The target is a bacterial DUF427 domain-containing protein.

Target sequence: MRATFNGQTLAESDATVVVEGNHYFPPESVDWELLEATDTHTTCPWKGVASYWSVADAGPEAKDVAWAYPDPKDAAKEITNHVAFWRGVVVEP

Starting nanobody, numbered sequentially along the chain: QVQLVESGGGSVQAGGSLRLSCAASGYTSRINILGWFRQAPGKEREGVAALSTKDGSTYYADSVKGRFTVSLDNAKNTVYLQMNSLKPEDTALYYCAALLAAYFSGIKAESFLYWGQGTQVTVSA

Folding the sequences together gives this model.
């Protein structure tokens, strides 16, 4: 499984966890140098609080395109710090 | 990658002081929280103190409030833990850790992605 933005690989792993149709990439498979944390956060009733990242220096279409749960609720512990992507990020085998 | 190297551990008598240092290298601009954890023999690793690299906010465990101070030298990418009024129960292996998320609700080890190897602190009665 590979996550790309404008042809740039953000994450690649064969060990993603699928939750609610999203591929969650192990934190060690993520290129964190390409991601800039934002103040955006959302709350899922059973996963907990999601934190967000943008692709660094890539304009407004790259804002908040990645999320993870650094401190998930018990039901989502298996995806702790695993990163999912949306919007302009292509996620494909 | 980010690498963290702790130093400044050692042996002191109760009531003494130590200052721990953690030098961060690699892609340090992505770090939003630097924290100190400790693990005593036979116990779980626990959060001690943390500092936001963005706004300077600090967090302390109740057991160390008023005795320990966390601080950051941005020019050296180094976080410090000043430990005063040390007690035998402060004896532990002390770890530096880094968290990359900008939002953070508590000092939990599982949230932190990068870890140092630890530095031993021993406080004798």
């Amino acid at each position: 499984m590979r996550a790309t933005f404008n042809g740039q690989t953000l994450a690649e792993s064969d060990a993603t966890v699928v939750v609610e149709g999203n591929h969650y990439f192990p934190p060690e498979s993520v290129d964190w140098e390409l991601l800039e944390a934002t103040d955006t956060h959302t709350t899922c009733p059973w996963k907990g609080v999601a934190s967000y990242w943008s692709v660094a220096d890539a304009g407004p279409e790259a804002k908040d395109v990645a999320w993870a749960y650094p401190d998930p609720k018990d039901a989502a512990k298996e995806i702790t710090n695993h990163v999912a992507f949306w919007r302009g990020v292509v996620v494909e085998p | 990658q980010v690498q963290l190297v702790e130093s400044g551990g050692g042996s002191v008598q109760a009531g003494g002081s130590l200052r721990l240092s953690c030098a961060a290298s690699g892609y340090t601009s992505r770090i939003n929280i630097l924290g100190w954890f400790r693990q005593a023999p036979g116990k779980e690793r626990e959060g001690v103190a943390a500092l936001s690299t963005k706004d300077g906010s600090t967090y302390y465990a109740d057991s160390v409030k008023g005795r320990f101070t966390v601080s950051l030298d941005n020019a050296k990418n180094t976080v410090y833990l000043q430990m005063n009024s040390l007690k035998p129960e402060d004896t532990a292996l002390y770890y530096c850790a880094a968290l990359l998320a900008a939002y953070f609700s508590g000092i939990k080890a599982e949230s932190f992605l990068y870890w140092g190897q630890g530095t031993q602190v021993t406080v004798s009665a």

All structures and outcomes here are computed rather than measured, with binding judged by how a model scores the interface.

## K108E

What happens when K108E reverses a charge in the nanobody's CDR3 loop? The candidate is predicted to diminish binding. K108 forms a salt bridge with the target's D71. Glutamate still touches D71 but puts two negative charges together, a likely source of repulsion, and the binder's S105 also loses its hydrogen bond to D71. The starting design remains the current lead.

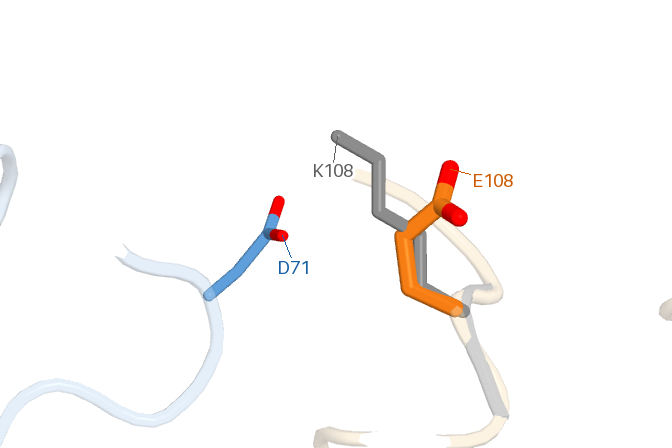
K108E beside target D71, with the old side chain in gray, the new one in orange and the target in blue. In every panel, a dashed line is a polar contact in that particular model; the description keeps to bonds found in a majority of the models.

## Y103I

Can isoleucine stand in for a CDR3 tyrosine? Y103I is inferior by the score and is dropped. The tyrosine lies against target H41 and V49, whereas isoleucine reaches only H41. A shorter, branched side chain seems unable to span both.

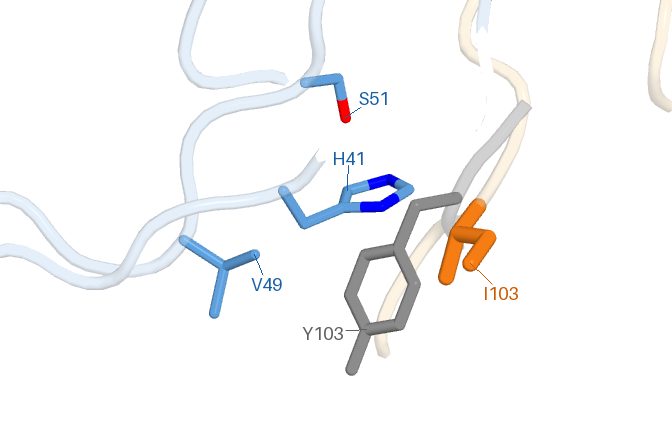
Y103I with target H41, V49 and S51.

## Y27F + L113F

What about two phenylalanines, one in CDR1 and one in CDR3? Y27F + L113F diminishes predicted binding, so neither is kept. F27 adds target W32 to its contact with E33. L113, however, nestles against target P27, W32 and N81, while F113 touches P27 and E28. The binder's S105 and E110 also lose hydrogen bonds to target D71 and N81. The ring at 113 may fit poorly, but the pair does not isolate the cause.

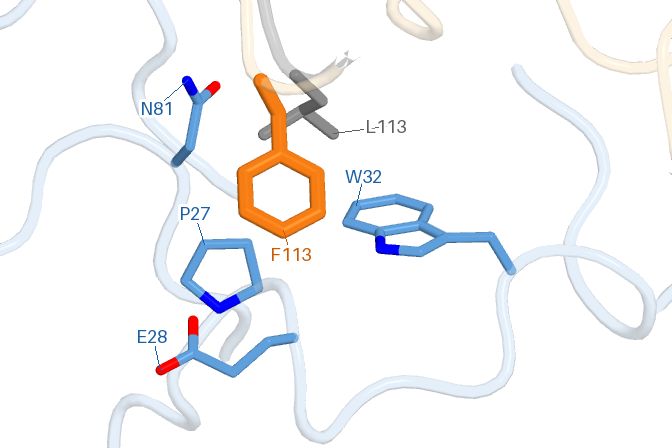
L113F with target P27, E28, W32 and N81.

## Y114F

Does removing a hydroxyl from CDR3 matter? Y114F is superior by the score and becomes the current lead. Both tyrosine and phenylalanine only graze the target's W32, so the contacts do not explain the gain.

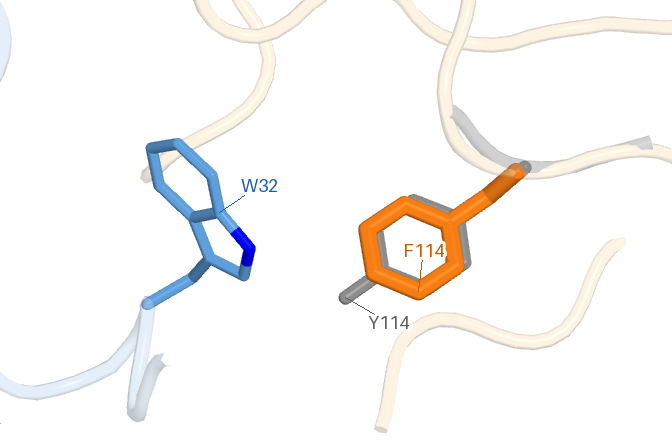
Y114F near target W32.

## Y103A

How does the current lead respond when Y103A trims a ring to a methyl group? Predicted binding diminishes, and the tyrosine stays. In this lead, Y103 touches target H41 and V49 and makes a backbone hydrogen bond to S51. Alanine holds no lasting contact, and the neighboring binder residue A102 loses touch with target A37. The ring probably helps seat this stretch of the loop.

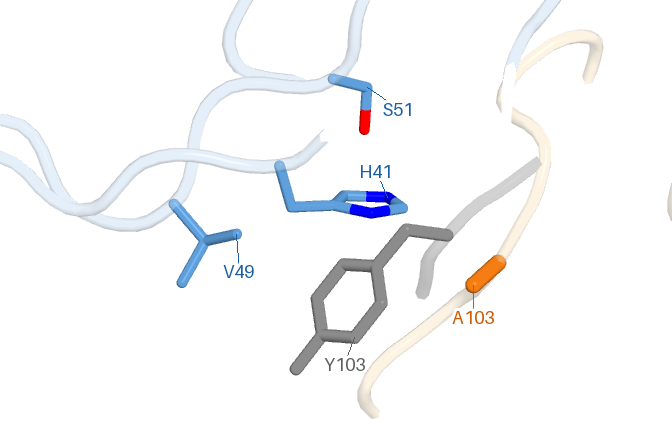
Y103A with target H41, V49 and S51.

## Y27V + K108V

What do valines in CDR1 and CDR3 do? Y27V + K108V is predicted to boost binding, and both join the current lead. Y27 now touches target W32 and E33, of which V27 retains only E33. V108 gives up the salt bridge and just brushes target D71, while the binder's A102 and Y103 lose their links to target A37 and S51.

In exchange, the nanobody's framework residue Q1 settles against target W32 and hydrogen bonds to the backbone of V30 and W32. The smaller residue at 27 may make room for it, though neither replacement can be credited alone. The salt bridge is evidently dispensable in this combination.

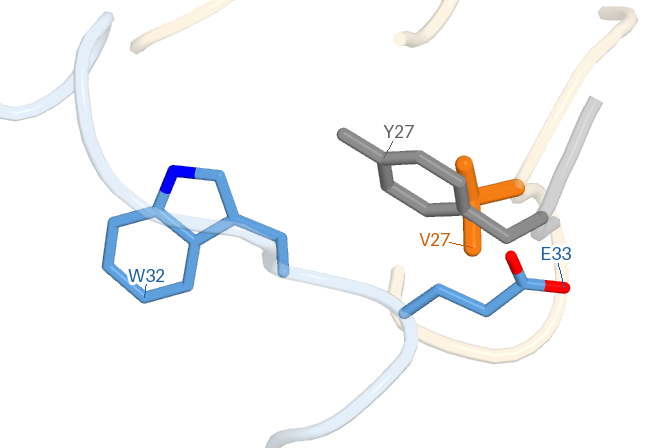
Y27V with target W32 and E33.

## L100F

Would an aromatic ring in CDR3 suit the target's W32? By the score, L100F is inferior, and leucine is retained. Both side chains touch W32, and F100 adds a backbone hydrogen bond to target W53. However, the binder's R30 loses its packing against target L35, suggesting that the extra bulk disturbs a neighboring contact.

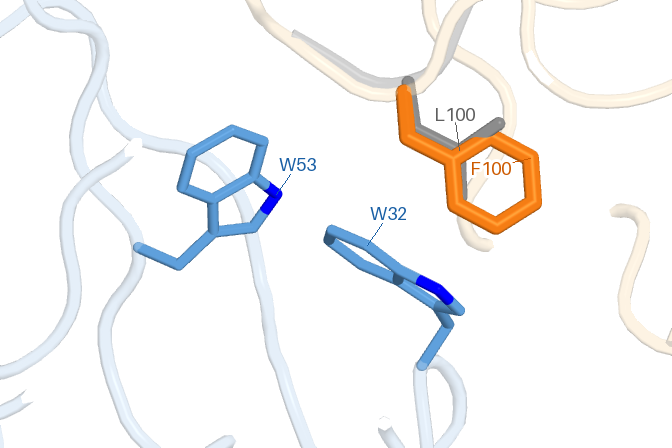
L100F with target W32 and W53.

## I107L

What comes of moving a side-chain branch in CDR3? I107L boosts predicted binding and is carried into the current lead. Neither residue keeps up a contact with the target. An effect on loop shape is possible, but the contacts offer no explanation.

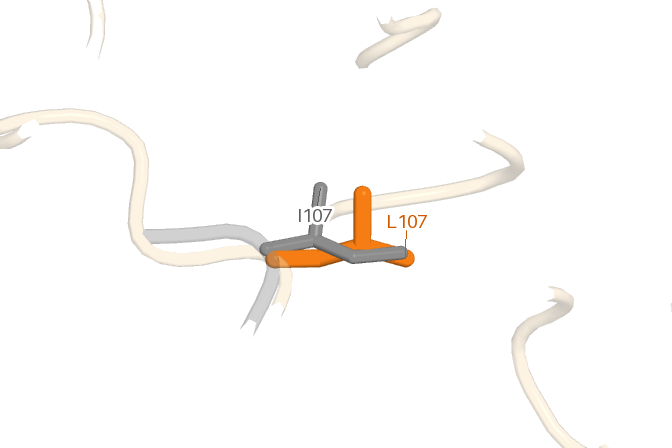
I107L, with no target residue close enough to be drawn.

## F114V

Can a small branched residue replace the ring at 114? F114V is inferior by the score, so phenylalanine stays. Valine loses the glancing contact with target W32. The binder's Q1 trades its hydrogen bond to W32 for one to target E33, and R30 no longer rests against target L35. The ring may support these contacts indirectly.

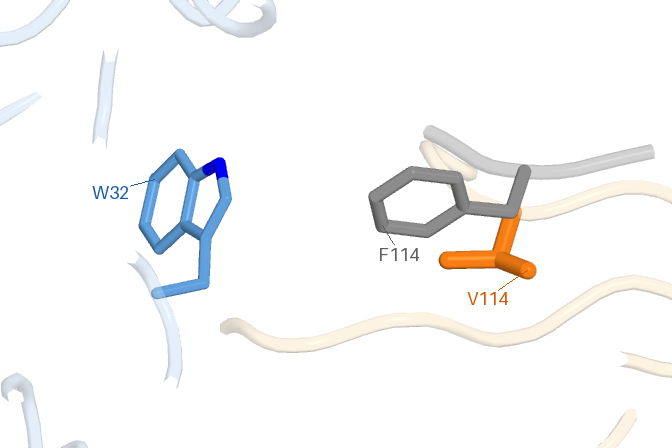
F114V near target W32.

## Y103P

How does proline fare in the middle of CDR3? Y103P is predicted to diminish binding sharply and is discarded. The model cannot place the candidate with confidence, so there are no new contacts to read. Proline removes the ring that meets target H41 and V49 and also restricts the backbone, either of which could unsettle the loop.

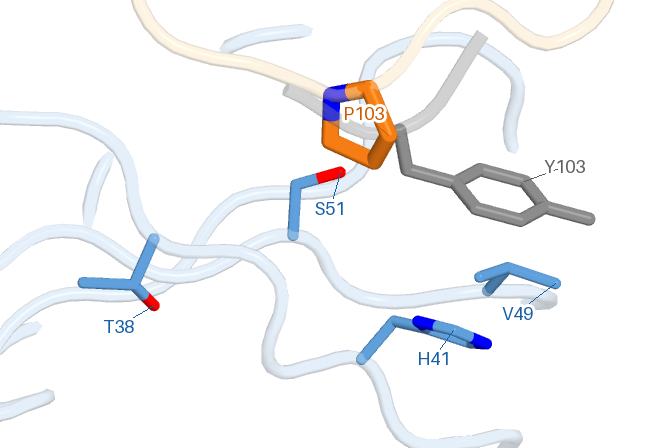
Y103P laid onto the earlier design's pose, with target T38, H41, V49 and S51.

## S111T

What does one added methyl group in CDR3 do? S111T is far inferior by the score, leaving the current lead unchanged. S111 sits against target P70, hydrogen bonds to its backbone, and uses its own backbone to bond with target N81. Threonine touches P70 and D71 but makes neither bond, and the binder's V108 loses the contact it has with D71 in the current lead. The site appears too tight for a branch.

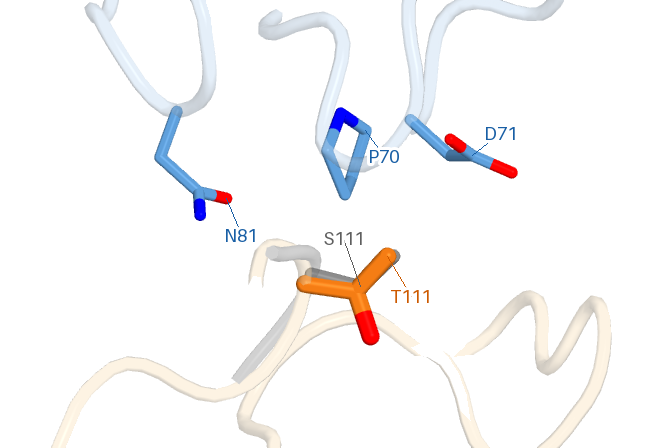
S111T with target P70, D71 and N81.

## L100G + S111G

What if two CDR3 residues become glycine? Predicted binding falls steeply with L100G + S111G, and both are rejected. No reliable pose emerges. The pair removes the leucine that meets target W32 and the hydroxyl that bonds to target P70, and probably loosens the loop. Their separate contributions are unknown.

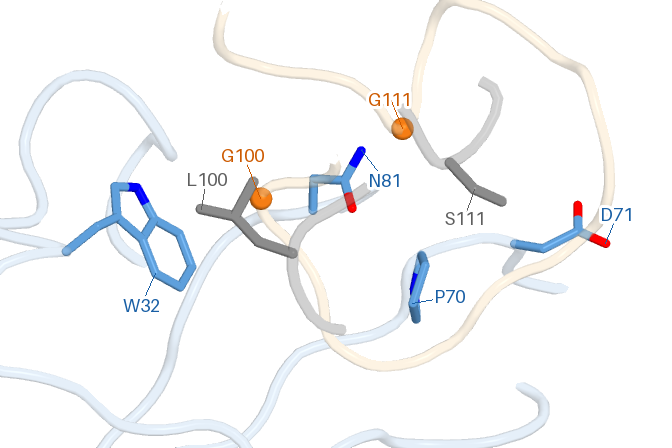
L100G + S111G with target W32, P70, D71 and N81.

## R30N

Can a shorter polar residue do the job of a CDR1 arginine? R30N greatly diminishes predicted binding, so arginine stays. R30 hydrogen bonds to the backbone of target E33 and L35 and lies against both. Asparagine bonds to the backbone of W32 and L35 but loses that packing, and a new contact between the binder's Q1 and target D31 does not compensate. Arginine's length, and perhaps its charge beside acidic E33, seem to matter.

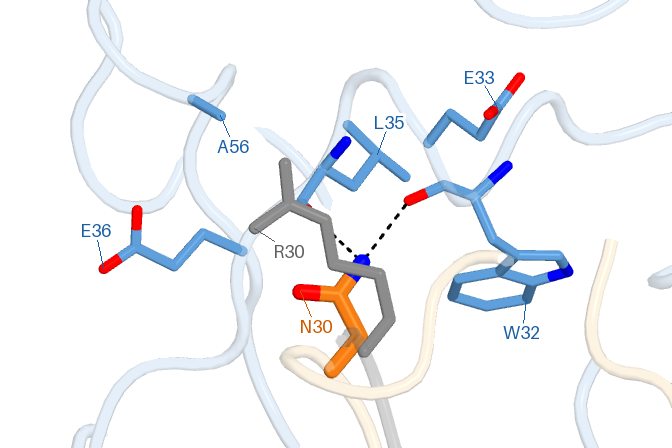
R30N with target W32, E33, L35, E36 and A56.

## R30Y + Y103R

Can an arginine and a tyrosine trade places between CDR1 and CDR3? The score rates R30Y + Y103R far inferior, and the swap is dropped. The candidate's position on the target is too uncertain to assign contacts. It plausibly disrupts both the hydrogen bonds to target E33 and L35 and the ring packing at H41 and V49, but the loss cannot be divided between them.

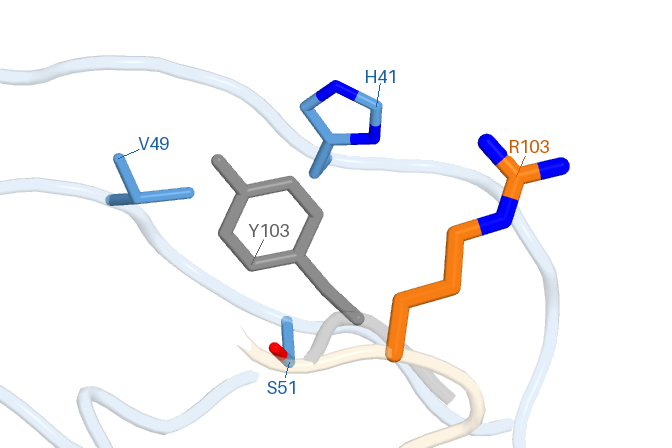
Y103R laid onto the earlier design's pose, with target H41, V49 and S51.

## A101T

How does threonine compare with a CDR3 alanine? A101T brings a large drop in predicted binding and is not adopted. Alanine's methyl group rests against target W53, while the threonine candidate yields no trustworthy pose. A larger, more polar side chain may not fit beside that ring.

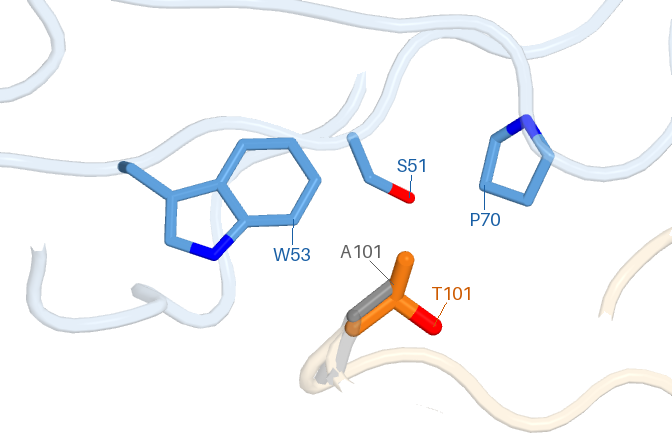
A101T with target S51, W53 and P70.

## V108Y

What does a tyrosine offer next to the target's D71? V108Y is inferior by the score, and valine stays. V108 leans against D71, whereas the larger tyrosine only skims it, so the added bulk appears to bring no useful packing.

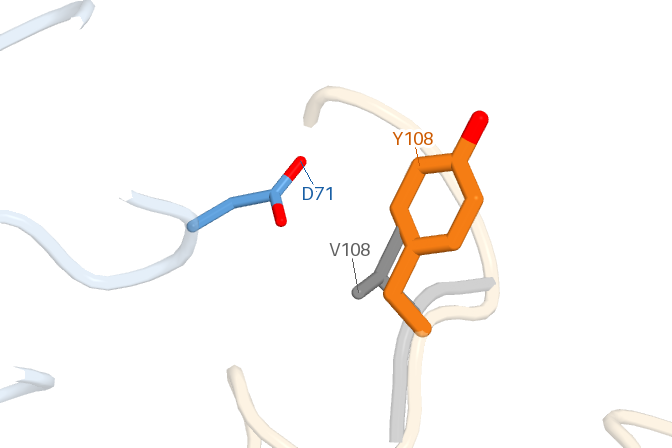
V108Y beside target D71.

## What this target wants

The best design overall carries Y27V + I107L + K108V + Y114F. It is far superior to the start by the score, and its predicted interface is confident.

Final sequence: QVQLVESGGGSVQAGGSLRLSCAASGVTSRINILGWFRQAPGKEREGVAALSTKDGSTYYADSVKGRFTVSLDNAKNTVYLQMNSLKPEDTALYYCAALLAAYFSGLVAESFLFWGQGTQVTVSA

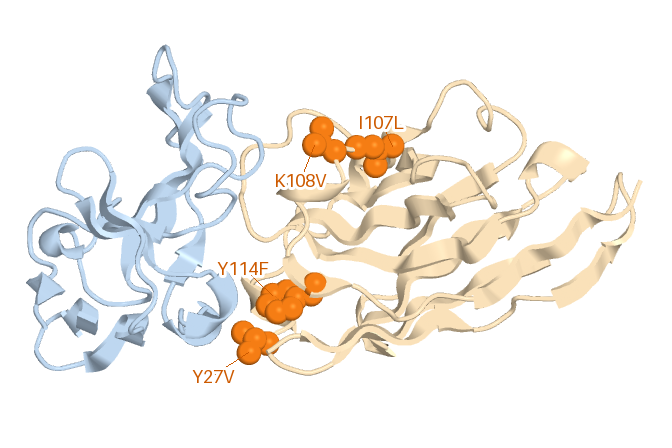
The whole final complex, with the target in pale blue, the binder in pale orange and the side chains that differ from the start as orange spheres.

The predictions favor a long, positively charged R30 against target E33 and L35, an aromatic Y103 across target H41 and V49, a tiny A101 against target W53, and an unbranched S111 that hydrogen bonds to target P70 and N81. The binder's E110 adds a backbone bond to N81. Around target W32, they favor keeping leucines at binder positions 100 and 113, with Q1 bonding to the target's backbone.

At the edges, the model prefers phenylalanine at 114, leucine at 107, and valines at 27 and 108, a gain seen only as a pair. It disfavors an acidic or bulky aromatic residue at 108, extra bulk at 100, 101 or 111, and shorter side chains at 30 or 103.